The target is a ClpX-type ZB domain-containing protein from Bacillota, possibly just one domain of it: MVCSCCGTKKGFLEIFYSVEGSREIKLCSDCQEVVEKLDRDVLGGEKELYDLHMIQLQKRAKNPSEAFLSWKTAHFPVE

The starting nanobody, numbered sequentially along its chain: QVQLQESGGGLVQAGGSLRLSCAASGNSRSLYIMGWYRQAPGKEREFVAAIARSGISDYADSVKGRFTISRDNAKNTVYLQMNSLKPEDTAVYYCASGNGDYWGQGTQVTVSS

This is the structural model for those sequences.
């Protein structure tokens, strides 16, 4: 299975994570961890951490699917 | 729509410095995070650095300590100061919006040994 964010192929037994609002997107644990941090930043109103974690997610997005990019834009609107 | 125009590339000796500029125009929301990527011949495009409107930034490990990203929000311009350049930094450098939807034309950086 291939991570929708970084594009890294993982072995058959590796765990992939779904995201809220999309059945198409599967994330490896490393990319999911950054998404979880972003969700917490939004909930906590942590603007500086949000900016940092968003950059870190972009850094990890080496070969992202179009579904992931669309989901990211809709789920994490930037202002 | 967003338009991005890079400048500042060129030929430089190893150990030297270059400063790249990216003038941006368009929707301010699309310019919230801006970044630099690079692509060497035969290699995949790689992340170099990105910076948010707040000034928060991060770098690829390979350039950390040598490159500095900065921005002038009033001019919608992003800069990449590249110091201690190495031949492996040779690539076409692209300015991009944080969403990855908009890319500049690229500017060539060549570092000679």
């Amino acid at each position: 299975m291939v991570c929708s964010c970084c594009g890294t192929k993982k072995g058959f037994l590796e765990i992939f994570y779904s995201v809220e609002g999309s059945r198409e997107i599967k994330l490896c644990s490393d990319c999911q961890e950054v998404v979880e941090k972003l969700d917490r930043d939004v909930l906590g109103g942590e603007k500086e951490l949000y900016d940092l974690h968003m950059i870190q997610l972009q850094k990890r997005a080496k070969n992202p699917s179009e579904a992931f990019l669309s989901w990211k834009t809709a789920h994490f609107p930037v202002e | 729509q967003v338009q991005l125009q890079e400048s500042g590339g060129g030929l430089v000796q190893a150990g030297g410095s270059l400063r790249l500029s990216c003038a941006a125009s368009g929707n301010s929301r699309s310019l919230y995070i801006m970044g630099w990527y690079r692509q060497a011949p035969g290699k995949e495009r790689e992340f170099v650095a990105a910076i948010a409107r707040s000034g928060i930034s991060d770098y690829a490990d390979s350039v950390k300590g040598r490159f500095t990203i900065s921005r002038d929000n009033a001019k919608n311009t992003v800069y990449l100061q590249m110091n201690s350049l190495k031949p492996e930094d040779t690539a076409v450098y692209y300015c991009a919006s944080g969403n990855g939807d908009y890319w500049g034309q690229g500017t060539q950086v060549t570092v000679s040994s």

Every structure and outcome here was computed, not measured, with each effect reflecting how a model judged the predicted interface.

## Step 1: I56N

The replacement I56N, in CDR2, made a far poorer predicted binder than the starting design, our first incumbent. The nanobody's Ile56 had rested against Asp51 and Leu52 on a target helix, and with asparagine the model could not place the nanobody reliably. A polar amide may be a poor neighbor for that leucine, though there were no dependable new contacts to confirm it.

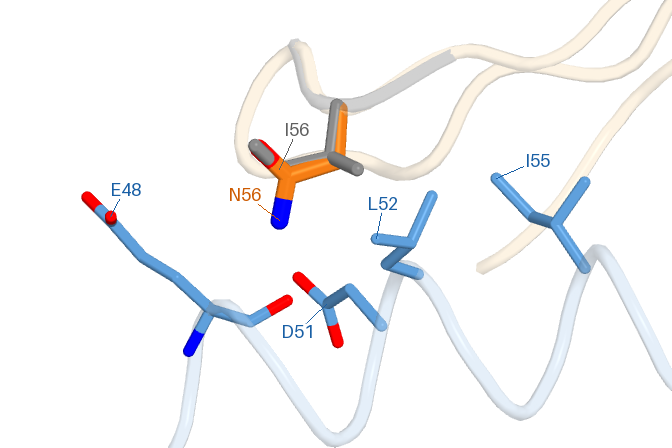
I56N laid onto the earlier pose, with the old side chain in gray, the new one in orange, and the target's Glu48, Asp51, Leu52 and Ile55 in blue. Dashes in these pictures mark polar contacts in a single prediction; the text follows the consensus of the predictions, so the two can differ.

## Step 2: I56R

With I56R, predicted binding was also much weaker. Arginine might seem a natural partner for the target's Asp51, but again no trustworthy pose emerged. The long, charged side chain probably suited the nonpolar contact with Leu52 no better than asparagine had, and Ile56 stayed.

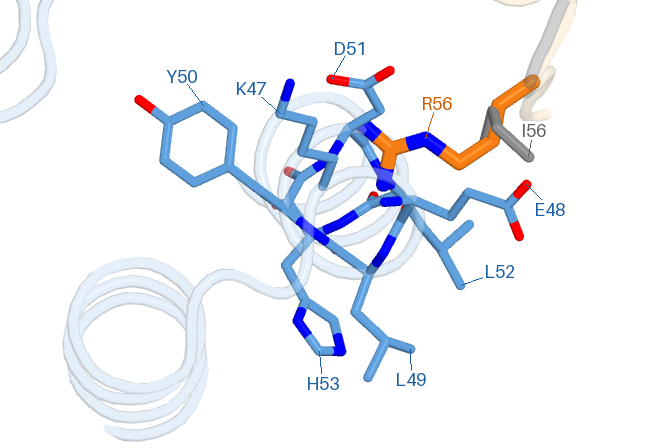
I56R laid onto the earlier pose, beside target residues including Glu48, Asp51 and Leu52.

## Step 3: Y32L

Computed binding went down sharply with Y32L, in CDR1. Tyr32 had hydrogen-bonded to the target's Asp51 while lying against both that residue and Val78. Leucine kept the Val78 contact and reached Glu79, but lost hold of Asp51, having no hydroxyl to offer it.

Elsewhere, the nanobody's Ile56 left Asp51 and its Asn99 lost a hydrogen bond to the target's Thr73. The tyrosine seemed to help seat the wider interface, and it was kept.

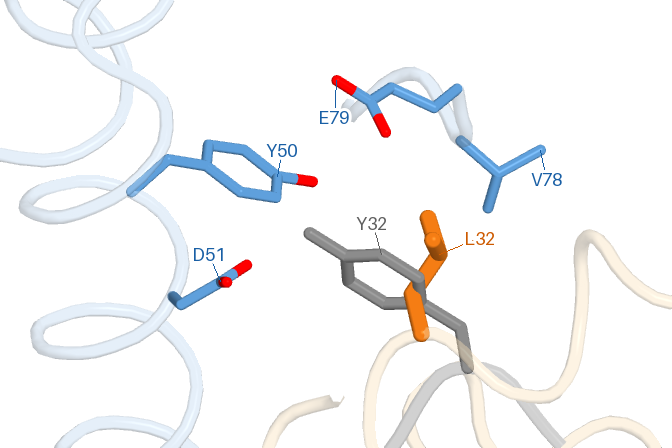
Y32L with the target's Tyr50, Asp51, Val78 and Glu79.

## Step 4: G98R

The CDR3 replacement G98R was expected to reduce affinity. Gly98 had made a backbone hydrogen bond to the target's Gln58. Arginine gave that up, instead lying against Met54 and Val78 and bonding to the backbone of Phe76. These new contacts did not compensate, perhaps because glycine's small size let the loop approach Gln58 closely. The incumbent stood.

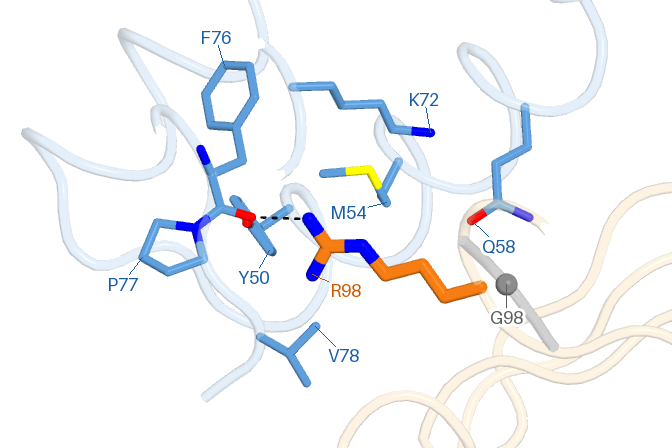
G98R among target residues including Met54, Gln58, Phe76 and Val78.

## Step 5: R29Y

R29Y, in CDR1, left predicted binding about the same. Arg29 had touched the target's Val78 and hydrogen-bonded to its backbone, whereas tyrosine leaned on Val78 and Thr73 without that bond.

The nanobody also lost the hydrogen bonds from its Tyr59 to the target's Lys59 and from its Asn99 to Thr73, while its Lys64 no longer sat near the like-charged Lys59. Gains and losses may have canceled, and Arg29 remained.

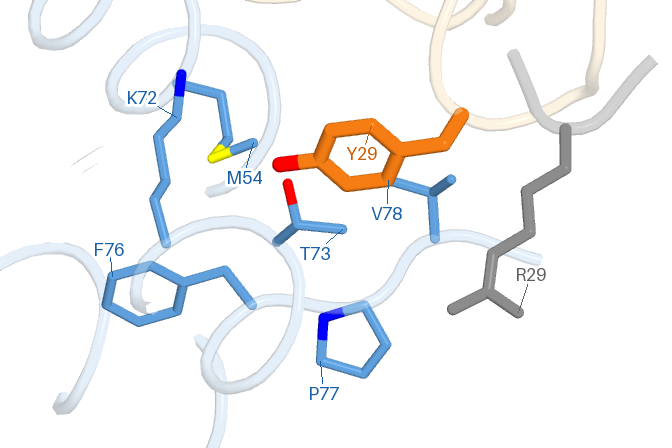
R29Y near target residues including Thr73 and Val78.

## Step 6: S54G

S54G, in CDR2, produced a better predicted binder. Ser54 had hydrogen-bonded to the target's Asp51, which glycine only grazed. However, the nanobody's Tyr32 gained contact with the target's Met54, and the potentially repulsive pairing of its Lys64 with the target's Lys59 disappeared.

Removing the side chain may have let the loop settle more comfortably, a benefit apparently worth more than the hydrogen bond. This design became the incumbent.

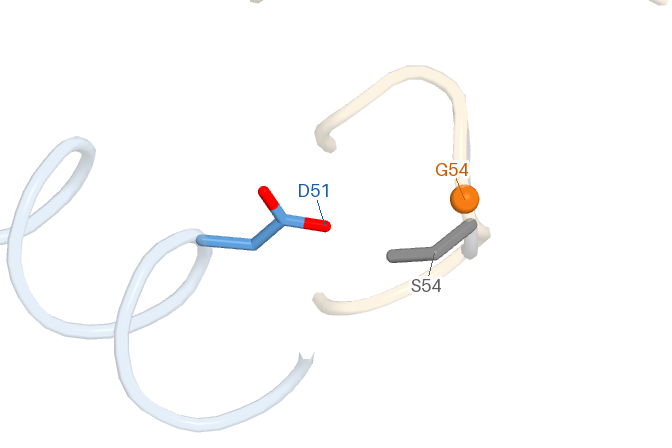
S54G next to the target's Asp51.

## Step 7: G100P

Adding G100P in CDR3 made the nanobody more likely to bind, by the model. Gly100 had hardly reached the target's Gln58, but the proline ring sat against it, and the framework residue Tyr37 gained a hydrogen bond to the same glutamine.

Proline supplies a small nonpolar surface and restricts the backbone, and either property could have helped. The new incumbent carried both S54G and G100P.

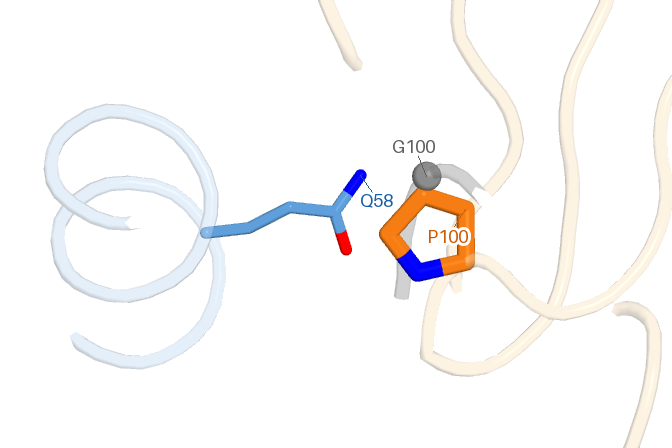
G100P next to the target's Gln58.

## Step 8: I33A

Computed binding fell with I33A, in CDR1. Ile33 had covered the target's Met54 and Ile55, a hydrophobic patch well suited to a branched side chain. Alanine touched Asp51 and Ile55 but no longer Met54, and the pose shifted.

The nanobody's Tyr32 lost its hydrogen bond and packing with Asp51, and its Arg29 left Val78. New contacts from Tyr32, Tyr37 and Phe47 to the target's Tyr50, Gln58 and Ile55, respectively, did not offset this. Ile33 was retained, its bulk apparently helping to hold the nanobody in register.

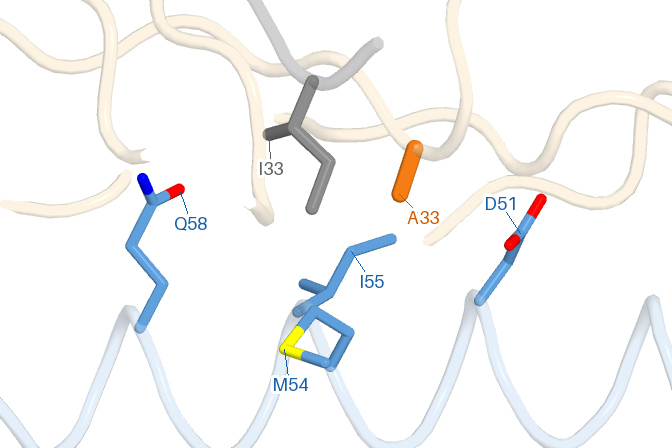
I33A with the target's Asp51, Met54, Ile55 and Gln58.

## Step 9: D58N

Predicted binding was far weaker after D58N, in CDR2. Asp58 had formed a salt bridge with the target's Lys59, while asparagine, similar in shape but uncharged, merely brushed Ile55 and Lys59.

The nanobody's Tyr32 also parted from Met54, its Ile56 parted from Glu48, and its Asn99 traded a hydrogen bond to Lys72 for simple contact. So large an effect from so modest a replacement suggested that the negative charge anchored the pose. Asp58 stayed.

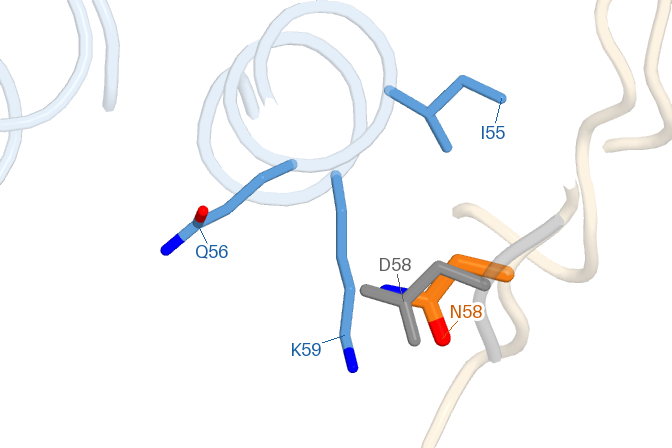
D58N with the target's Ile55, Gln56 and Lys59.

## Step 10: I56V

The I56V variant was about as likely to bind as the incumbent, by the model. Valine is one carbon smaller than isoleucine, yet it touched the same target residues: Glu48, Asp51 and Leu52. Unlike asparagine and arginine, it preserved the position's nonpolar character. With no clear gain, it was not carried forward.

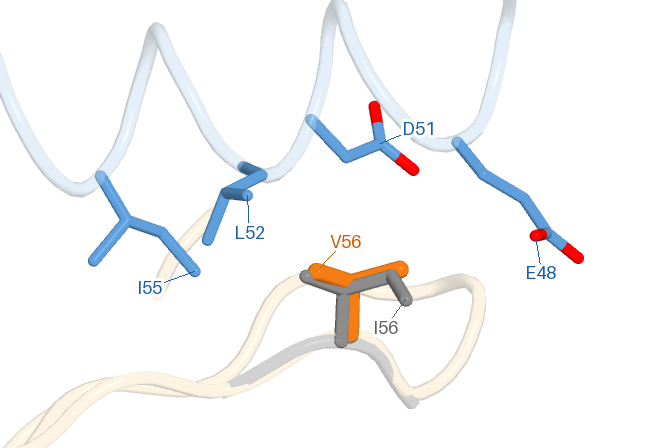
I56V with the target's Glu48, Asp51, Leu52 and Ile55.

## Step 11: D58Y

D58Y was expected to reduce affinity greatly. The salt bridge to the target's Lys59 vanished, and the nanobody adopted a different pose, with tyrosine against the target's Glu36 and Asp39 and hydrogen-bonded to the latter. Those contacts belonged to another, less favored arrangement. Both neutral replacements for Asp58 had now fared badly, strengthening the case for keeping its charge.

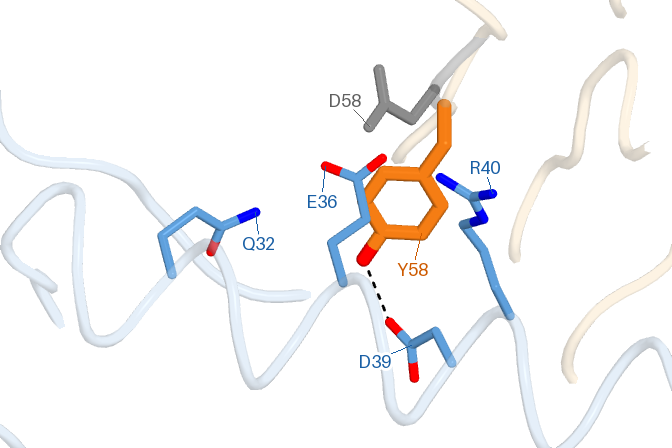
D58Y with the old binder laid onto the new pose, near the target's Gln32, Glu36, Asp39 and Arg40.

## Step 12: I56A

Computed binding was essentially unchanged by I56A. Alanine gave up isoleucine's contact with the target's Glu48 but still met Asp51 and Leu52. Bulk therefore seemed to matter little here, and the earlier losses more likely came from introducing polarity or charge than from removing isoleucine. That comparison was imperfect, since asparagine and arginine were tried before S54G and G100P. The incumbent kept Ile56.

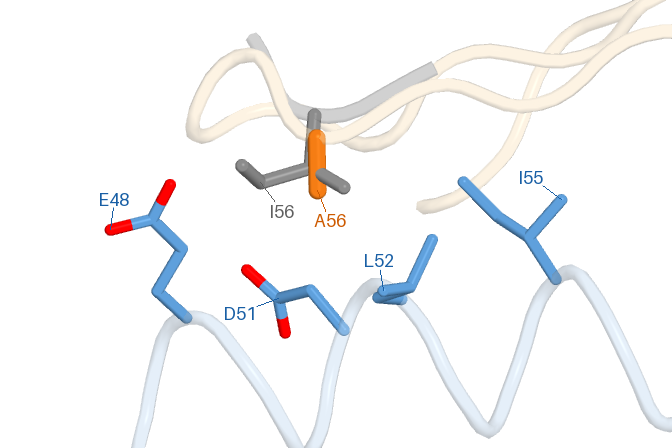
I56A with the target's Glu48, Asp51, Leu52 and Ile55.

## Step 13: G54N

G54N gave a poorer predicted binder. Where glycine had scarcely met the target's Asp51, asparagine hydrogen-bonded to it, and the nanobody's Asp61 gained a salt bridge to Lys59. Meanwhile, its Tyr32 lost contact with the target's Met54 and its Ile56 with Glu48.

Serine and asparagine had each bonded to Asp51, each lacked the contact between Tyr32 and Met54, and each trailed glycine. A side chain here may interfere with the fit of neighboring residues, and Gly54 was kept.

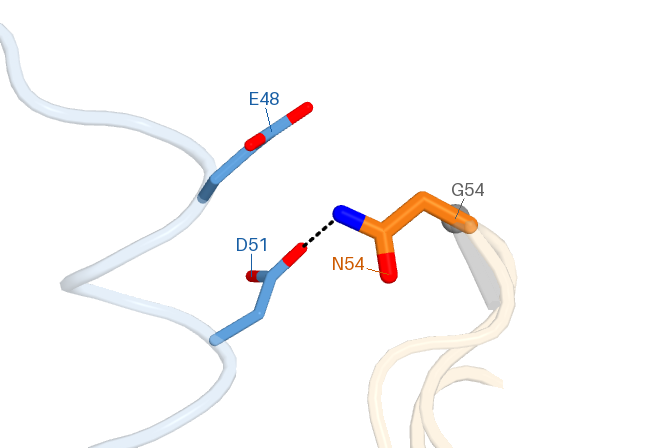
G54N with the target's Glu48 and Asp51.

## Step 14: A52Y

With A52Y in CDR2, the nanobody was much less likely to bind, by the model. Ala52 had sat directly against the target's Asp51, and the tyrosine variant yielded no convincing arrangement of the two proteins. There was probably too little room for an aromatic ring so close to the helix, and alanine stayed.

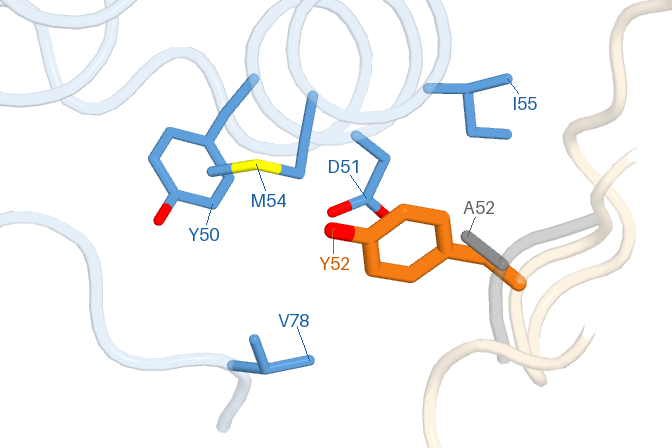
A52Y with the target's Tyr50, Asp51, Met54, Ile55 and Val78.

## Step 15: Y59F

Predicted binding held roughly steady with Y59F, in CDR2. The nanobody's Tyr59 had hydrogen-bonded to the target's Lys59 through its backbone, and phenylalanine did the same. The missing hydroxyl had played no part in that bond, which likely explained the tolerance. The incumbent was unchanged.

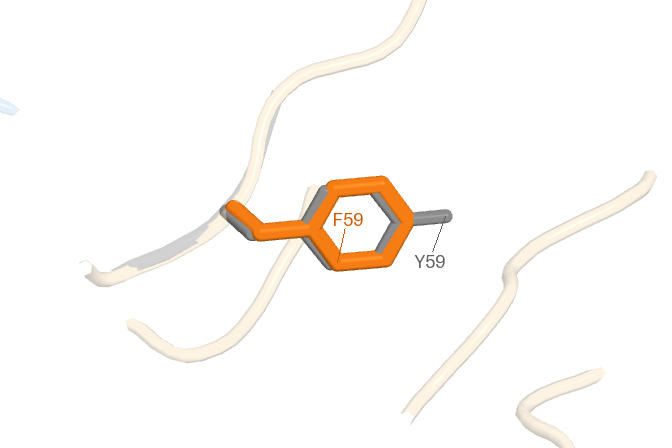
Y59F, with no target residue close enough to be drawn.

## Step 16: A52K

A52K sent computed binding steeply down. In place of alanine's contact with the target's Asp51, lysine formed salt bridges with Glu36 and Asp39 and touched Glu20, in a different pose. Although its charge complemented Asp51, its length probably could not be accommodated there. As with tyrosine, the result pointed to a tight space, and Ala52 remained.

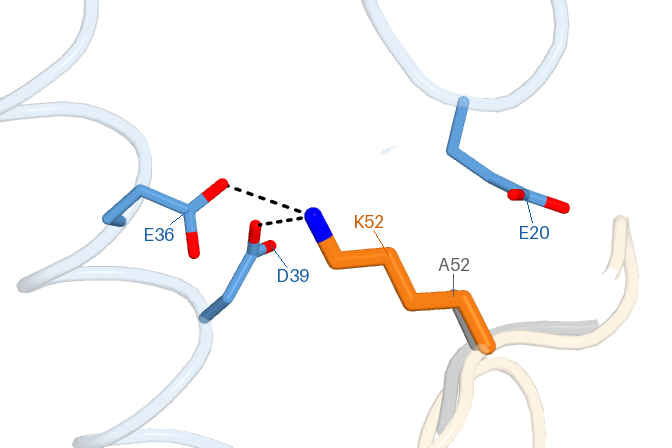
A52K with the old binder laid onto the new pose, near the target's Glu20, Glu36 and Asp39.

## The design and its lessons

The best design overall came from step 7 and combined S54G with G100P. It was a far better predicted binder than the start, though confidence in its modelled interface was only moderate.

Its sequence: QVQLQESGGGLVQAGGSLRLSCAASGNSRSLYIMGWYRQAPGKEREFVAAIARGGISDYADSVKGRFTISRDNAKNTVYLQMNSLKPEDTAVYYCASGNPDYWGQGTQVTVSS

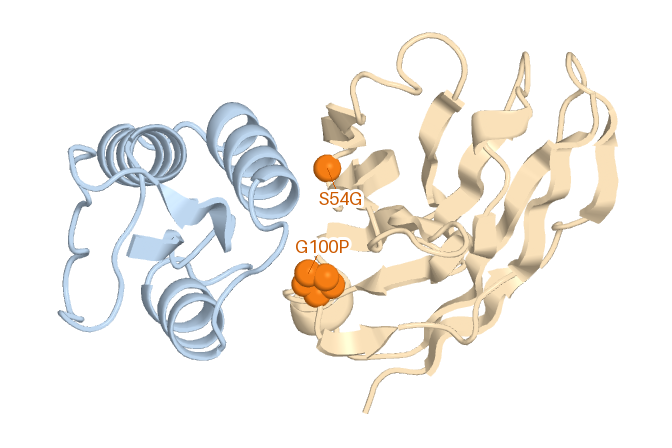
The whole final complex, with the target in pale blue, the binder in pale orange, and side chains that differ from the start as orange spheres.

The predictions favored a nanobody fitted closely to the target's helical surface from Glu48 to Lys59. On the nanobody, that called for tyrosine at 32 to hydrogen-bond with Asp51 and reach Met54 and Val78, a hydrophobic residue with isoleucine's bulk at 33 to cover Met54 and Ile55, and negatively charged aspartate at 58 to pair with Lys59.

Near the target's Asp51, small residues did best: alanine at nanobody position 52 and glycine at 54. Position 56 accepted nonpolar side chains from alanine to isoleucine. In CDR3, the predictions preferred glycine at 98 and proline at 100, the latter against the target's Gln58. Positions 29 and 59 each tolerated the one replacement tried.

The changes to avoid, by the model, were bulk at 52 or 98, polar or charged side chains at 56, loss of the charge at 58, and smaller residues at 32 or 33. Extra hydrogen bonds and salt bridges were no guarantee of stronger predicted binding, especially when they came at the expense of the surrounding fit.